Scientist: How does a binder grip a patch where two cysteines and a histidine sit among small alanines and charged side chains? The target is a bacterial heavy-metal-associated domain-containing protein, and the binder is a 94-residue minibinder.

The target sequence: MEKRIRIRGMSCQHCVAAVRKALEGLKGLSRVQVDLEKGEASFDLGEGGSMDQVRRAVGEAGYQVET

The starting binder: GPSAKDVEVKGIPFAVRKDGSIVFADGMEIRKVGDRWELVPSEKQKKYMPPEPYPVEFIDENTFSLPRMKEADGRVYEETFDLKTKTAELRLLN

Predicted complex (target, then binder):
Amino acid sequence: MEKRIRIRGMSCQHCVAAVRKALEGLKGLSRVQVDLEKGEASFDLGEGGSMDQVRRAVGEAGYQVET
Amino acid sequence: GPSAKDVEVKGIPFAVRKDGSIVFADGMEIRKVGDRWELVPSEKQKKYMPPEPYPVEFIDENTFSLPRMKEADGRVYEETFDLKTKTAELRLLN
Repeated sequence: MEKRIRIRGMSCQHCVAAVRKALEGLKGLSRVQVDLEKGEASFDLGEGGSMDQVRRAVGEAGYQVET
Repeated sequence: GPSAKDVEVKGIPFAVRKDGSIVFADGMEIRKVGDRWELVPSEKQKKYMPPEPYPVEFIDENTFSLPRMKEADGRVYEETFDLKTKTAELRLLN
């Protein structure tokens, strides 16, 4: 199932790389893409993945998922 | 279409300290390390970034560029920041 989230606080491509790596480390996520211009990330969420894990991983990387 | 147009990001939240260092909302800094300016990740971000030096090049007093990064699809952008307008511009190099 494809998901798209908005992320507050990304201001550079190095920031994007940190978010992408944090999300790529999660079980159940694939096809992770992070877009600096839009301030968004997209991914496929499958078995073993959860949006709570996504929010935590983004927060641990120093950013925030917007609601 | 093709990504020939540069990208502009507006409203970059940052603060400039009296020593000239720059602090972004995510905790990344640009500050002098020795006699060079470097991008310094926060402790949180260091987990996801190589422990290499990230030299920063100032073009003038208000304009600087970050180390280039290659995207997964092979595109390389130069990211330049303008402190007066608080904008960033990504220029496609290839």

Colleague: It has to cover nonpolar surface without stranding the polar groups. Every structure and outcome here comes from prediction, and none from measured affinity. Each variant carries swaps in the binder and is compared with the parent, the best design so far.

Scientist: What happens with M28F in strand 4, plus Q45N and Y48R in helix 1?

Colleague: That variant ranks lower. In the parent, M28 lies against target C12, H14 and C15, Q45 hydrogen-bonds to target Y63, and Y48 covers target A18, K21, A22 and A61. Arginine may suit that alanine-rich patch poorly, but the variant has no reliable pose, and no single swap can be blamed.

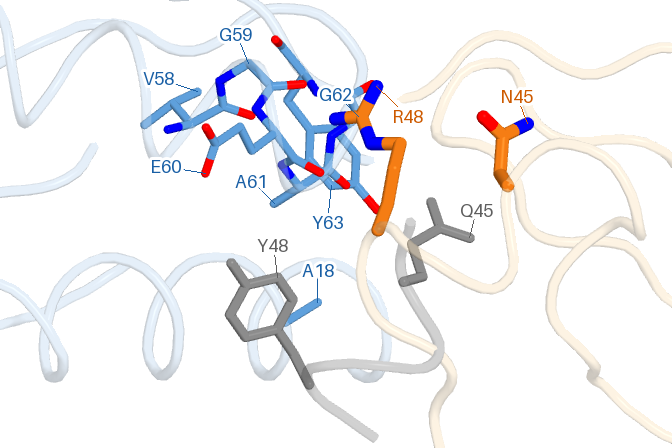
Y48R and Q45N on the parent's pose near target A18 and V58 through Y63, with old side chains gray, new ones orange and target residues blue. Each close-up shows one of several predicted models, with close polar atoms joined by dashes; a bond that most other predictions lack is treated as absent in the text.

Scientist: And M49N alone, in the loop after that helix?

Colleague: It is expected to hurt. M49 rests against target H14, while the asparagine variant cannot be placed with confidence. A shorter, polar side chain probably covers the histidine ring less well.

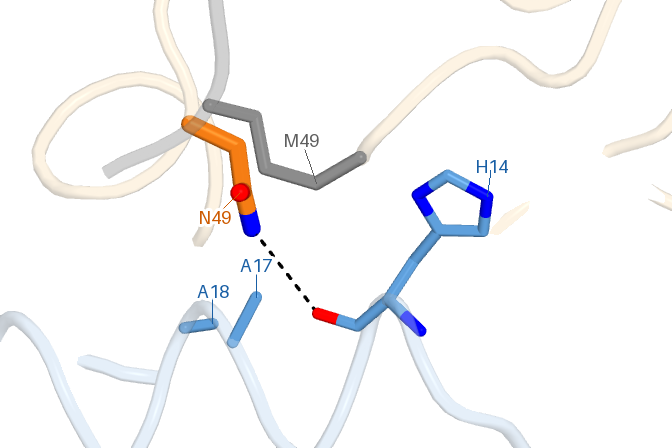
M49N beside target H14, A17 and A18.

Scientist: What about L39F in strand 5?

Colleague: It ranks about level, so the parent stays. L39 also touches target H14. The phenylalanine's placement is uncertain, and the contacts don't explain the tie.

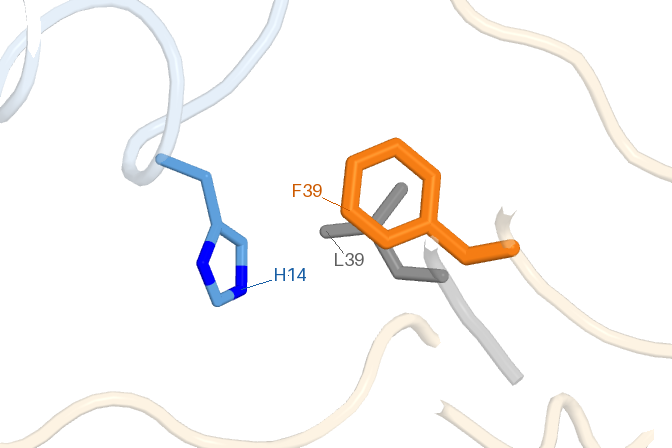
L39F beside target H14.

Scientist: Suppose M49R comes with E79D in strand 9?

Colleague: The calculation disfavors the pair. M49 meets target H14, while E79 sits against target C12 and hydrogen-bonds to the backbone of target Q13. No dependable pose shows what replaces those contacts. A polar residue at 49 again accompanies a drop, though E79D is not separated from it.

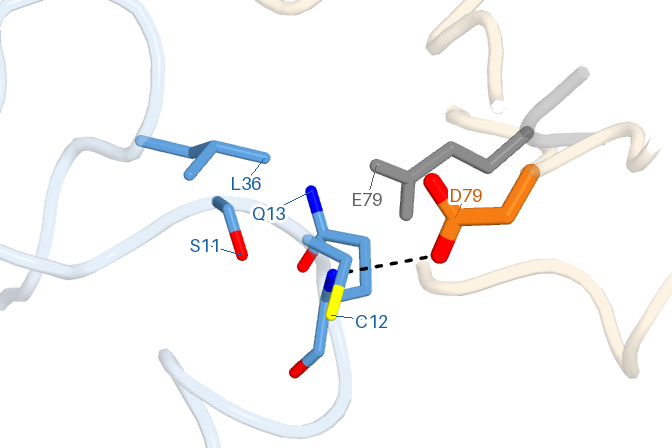
E79D near target S11, C12, Q13 and L36.

Scientist: How do D26S in a loop, Y48F in helix 1 and E71Q in strand 8 fare?

Colleague: Together they rank higher, and all three enter the parent. S26 touches target G62, giving up the aspartate's hydrogen bond to target Y63. F48 keeps the tyrosine's contacts and adds target E60. Q71 only grazes target Q13, to which E71 hydrogen-bonds.

Elsewhere, binder Q45 moves its hydrogen bond from target Y63 to the backbone of target A61, binder Y77 gains a backbone hydrogen bond to target Q13, and binder P67 loses packing against target H14. Shedding two charges and a hydroxyl may make this face cheaper to bury, but the credit is shared.

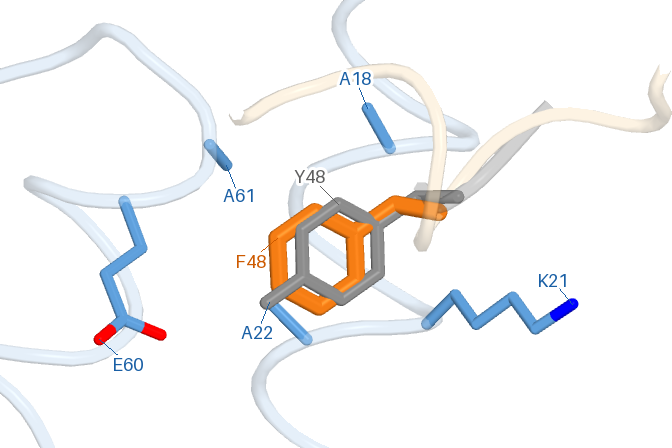
Y48F among target A18, K21, A22, E60 and A61.

Scientist: What of G1Y and P67Y, both in loops, with M69Q in strand 8?

Colleague: They are expected to hurt badly. In the parent, G1 just brushes target D35, the P67 backbone hydrogen-bonds to target H14, and M69 lies over target Q13 and H14. The variant lacks a trustworthy pose. Added bulk and polarity around the histidine could be the trouble.

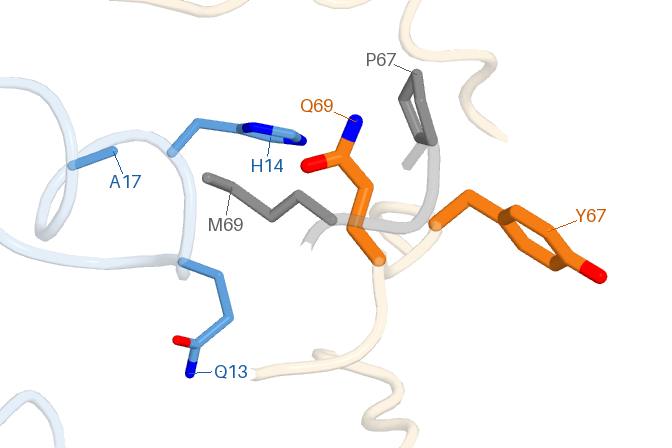
M69Q and P67Y near target Q13, H14 and A17.

Scientist: And M28L with F81A in strand 9?

Colleague: The ranking is essentially unchanged, and neither swap is kept. L28 reaches target C12 and C15, whereas M28 has no consistent partner in this parent. A81 loses the phenylalanine's faint touch on target S11. Other contacts come and go around target G62, so gains and losses may cancel.

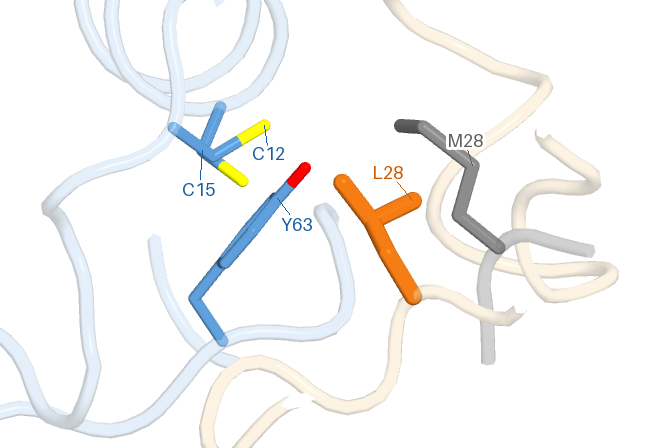
M28L near target C12, C15 and Y63.

Scientist: What if E79D returns, now with V7F in strand 1?

Colleague: This pair is favored by the calculation and carried forward. V7 touches target E37, and the larger F7 spans target L36 as well. D79 preserves the glutamate's contact with target C12 and its hydrogen bond to the backbone of target Q13. Binder Y77 trades its hydrogen bond to that glutamine for packing, and binder L90 joins it there. The ring's added reach is a plausible cause, though it is not isolated. Aspartate appears tolerable, which points toward M49R in the earlier pairing.

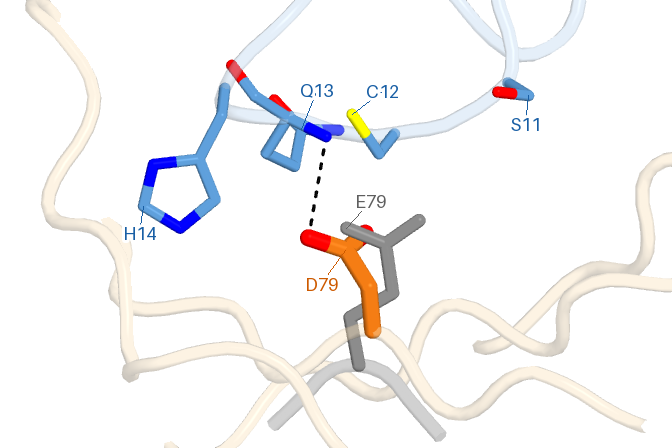
E79D beside target S11, C12, Q13 and H14.

Scientist: How about replacing two methionines, with M49F and M69V?

Colleague: That is expected to help, and the variant becomes the parent. F49 touches target A18, as M49 does by this stage. V69 holds target Q13 and H14 but lets go of A17. Binder M28 also loses target C15, and binder L39 loses target H14, so contacts alone don't explain the gain. Perhaps the less flexible side chains give up less freedom on docking.

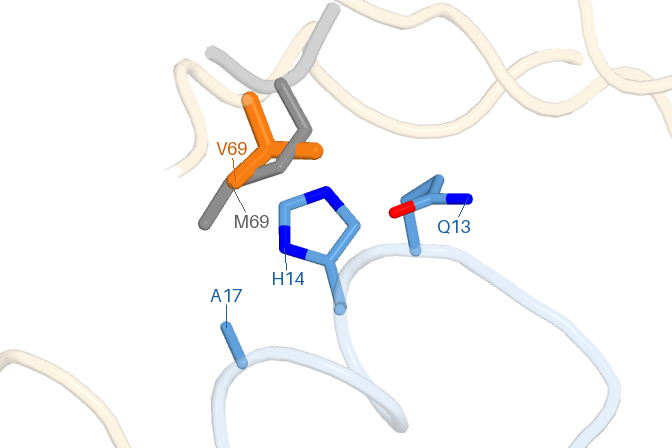
M69V beside target Q13, H14 and A17.

Scientist: Where do P67S and F81Q land?

Colleague: They rank far lower, with no convincing pose. The parent's P67 backbone bonds to target H14, and F81 covers target C12. Serine might loosen a loop that proline holds in shape, and glutamine might be a poorer cover for cysteine.

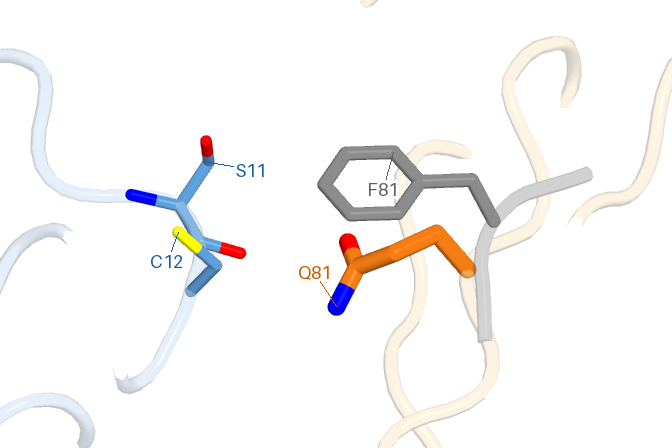
F81Q on the parent's pose, near target S11 and C12.

Scientist: What comes of F7M and F48Y, with R68L in a loop?

Colleague: The set is disfavored. M7 still meets target L36 and E37, Y48 keeps the ring's contacts and adds a hydrogen bond to target E60, and L68 loses only a glancing contact with target H14. Little there explains the drop. An added hydrogen bond need not pay, since both partners must give up bonds to water.

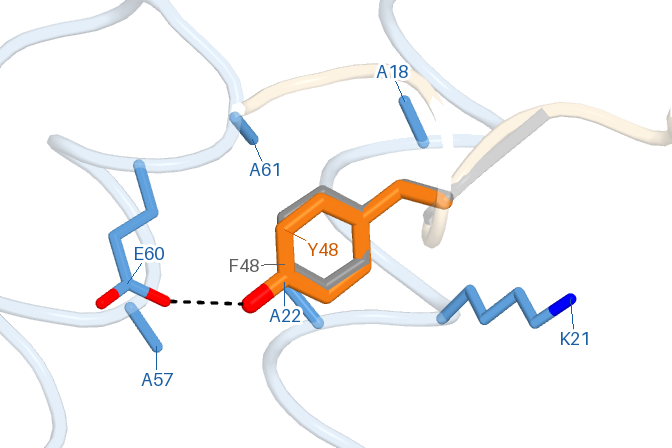
F48Y among target A18, K21, A22, A57, E60 and A61.

Scientist: And F49I with Q71M?

Colleague: The calculation strongly disfavors them. F49 rests on target A18, and in this parent Q71 hydrogen-bonds to target R20 and to both the backbone and side chain of target Q13. The new contacts are uncertain. Methionine cannot reproduce those amide bonds, and branched isoleucine may fit differently from a ring, so either could contribute.

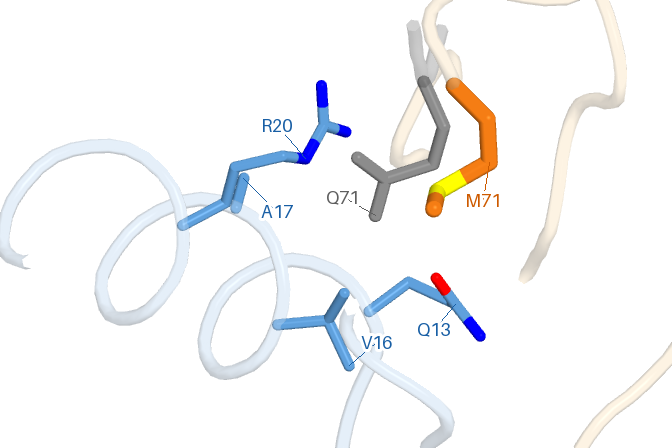
Q71M on the parent's pose, near target Q13, V16, A17 and R20.

Scientist: What does K47G in helix 1 do by itself?

Colleague: It ranks much lower. K47 forms a salt bridge with target E60, and the glycine variant has no reliable docked arrangement. Glycine removes the charge and also tends to destabilize helices, so it may unsettle neighboring binder F48 too.

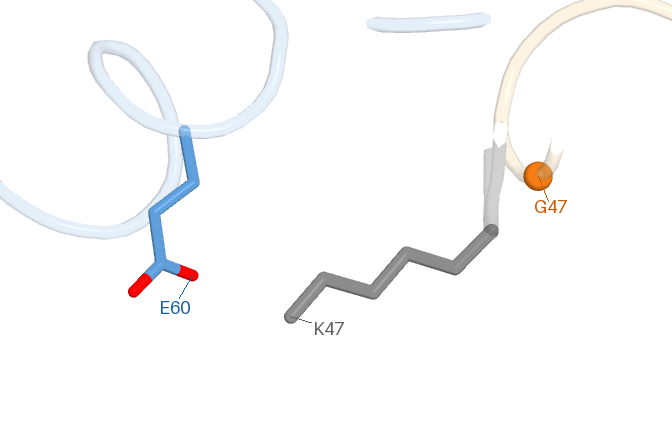
K47G beside target E60.

Scientist: What about two tryptophans, P67W and F81W?

Colleague: They are expected to hurt a great deal. The parent's backbone bond to target H14 and its cover over target C12 are again at stake, and no credible pose emerges. Both polar and bulky replacements fare poorly, suggesting a need for particular shapes, but the two positions change together each time.

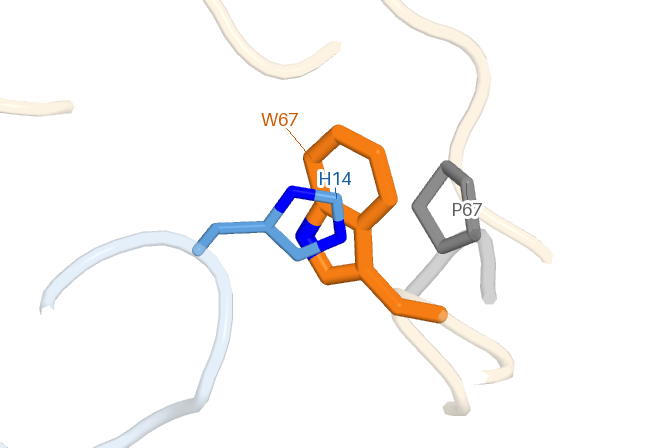
P67W on the parent's pose, beside target H14.

Scientist: How does S26L do alongside K44S in helix 1?

Colleague: That variant ranks far below the parent. S26 touches target G62 and Y63, while L26 keeps only the tyrosine. K44 skims target G59 and E60, whereas S44 sits against that glutamate and bonds to its backbone. New contacts appear elsewhere, including a salt bridge from binder K10 to target E37, but binder F7 loses target L36 and E37. The binder may shift as a whole, at a cost those gains cannot repay.

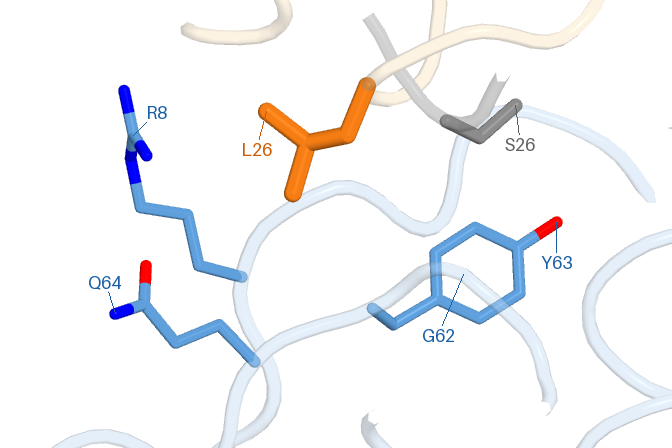
S26L near target R8, G62, Y63 and Q64.

Scientist: And L90V in strand 10?

Colleague: It is strongly favored by the calculation, and it is kept. L90 touches target Q13 and L36, while V90 touches only the glutamine. Meanwhile binder L39 regains target H14, and binder F81 gains target S11. This swap stands alone, so the credit is its own. A smaller side chain may let the sheet settle better around the target's cysteine loop.

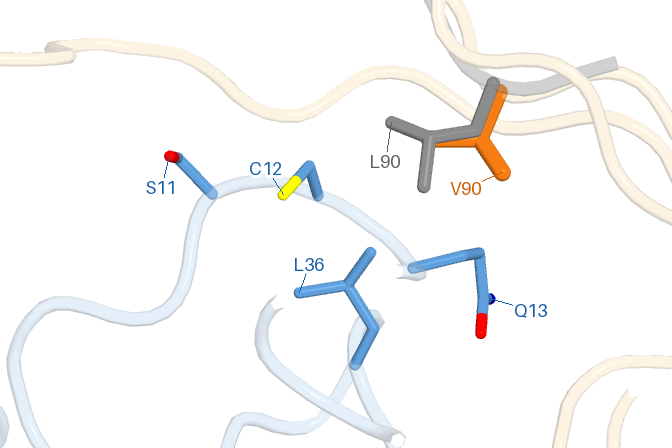
L90V near target S11, C12, Q13 and L36.

Scientist: Which design comes out best overall?

Colleague: That one, carrying V7F, D26S, Y48F, M49F, M69V, E71Q, E79D and L90V. It ranks far higher than the start, and its interface is predicted with confidence.

Its sequence: GPSAKDFEVKGIPFAVRKDGSIVFASGMEIRKVGDRWELVPSEKQKKFFPPEPYPVEFIDENTFSLPRVKQADGRVYEDTFDLKTKTAEVRLLN

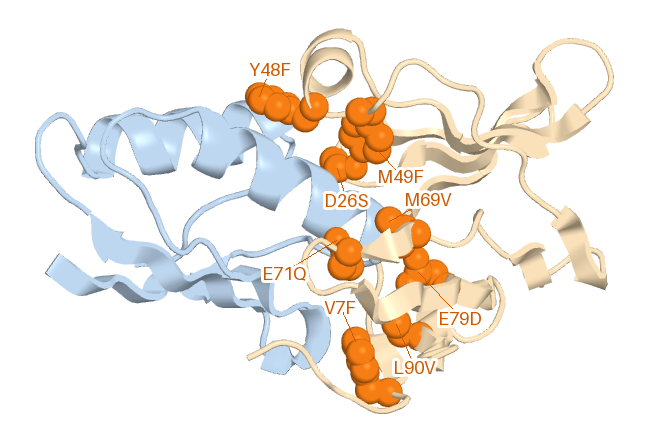
The whole final complex, with the target pale blue, the binder pale orange and side chains that differ from the start as orange spheres.

Scientist: So what does this target want from a binder?

Colleague: The predictions favor nonpolar cover around target C12, Q13 and H14, supplied by binder L39, F49, L66, P67, V69 and F81, with valine preferred to leucine at 90. Polar partners sit within that cover: the binder's P67 backbone bonds to target H14, and its Q71 amide and D79 carboxylate bond to target Q13.

On the flanks, the favored design lays F48 over the target's alanine-rich patch and F7 over target L36 and E37. It keeps a small serine at 26, a Q45 hydrogen bond to the backbone of target A61, and a positive K47 opposite target E60.

Single swaps argue against glycine at binder position 47 and asparagine at 49. Replacing P67, removing the amide at 71 and putting leucine at 26 also look risky in the predictions, though each is seen only alongside other swaps.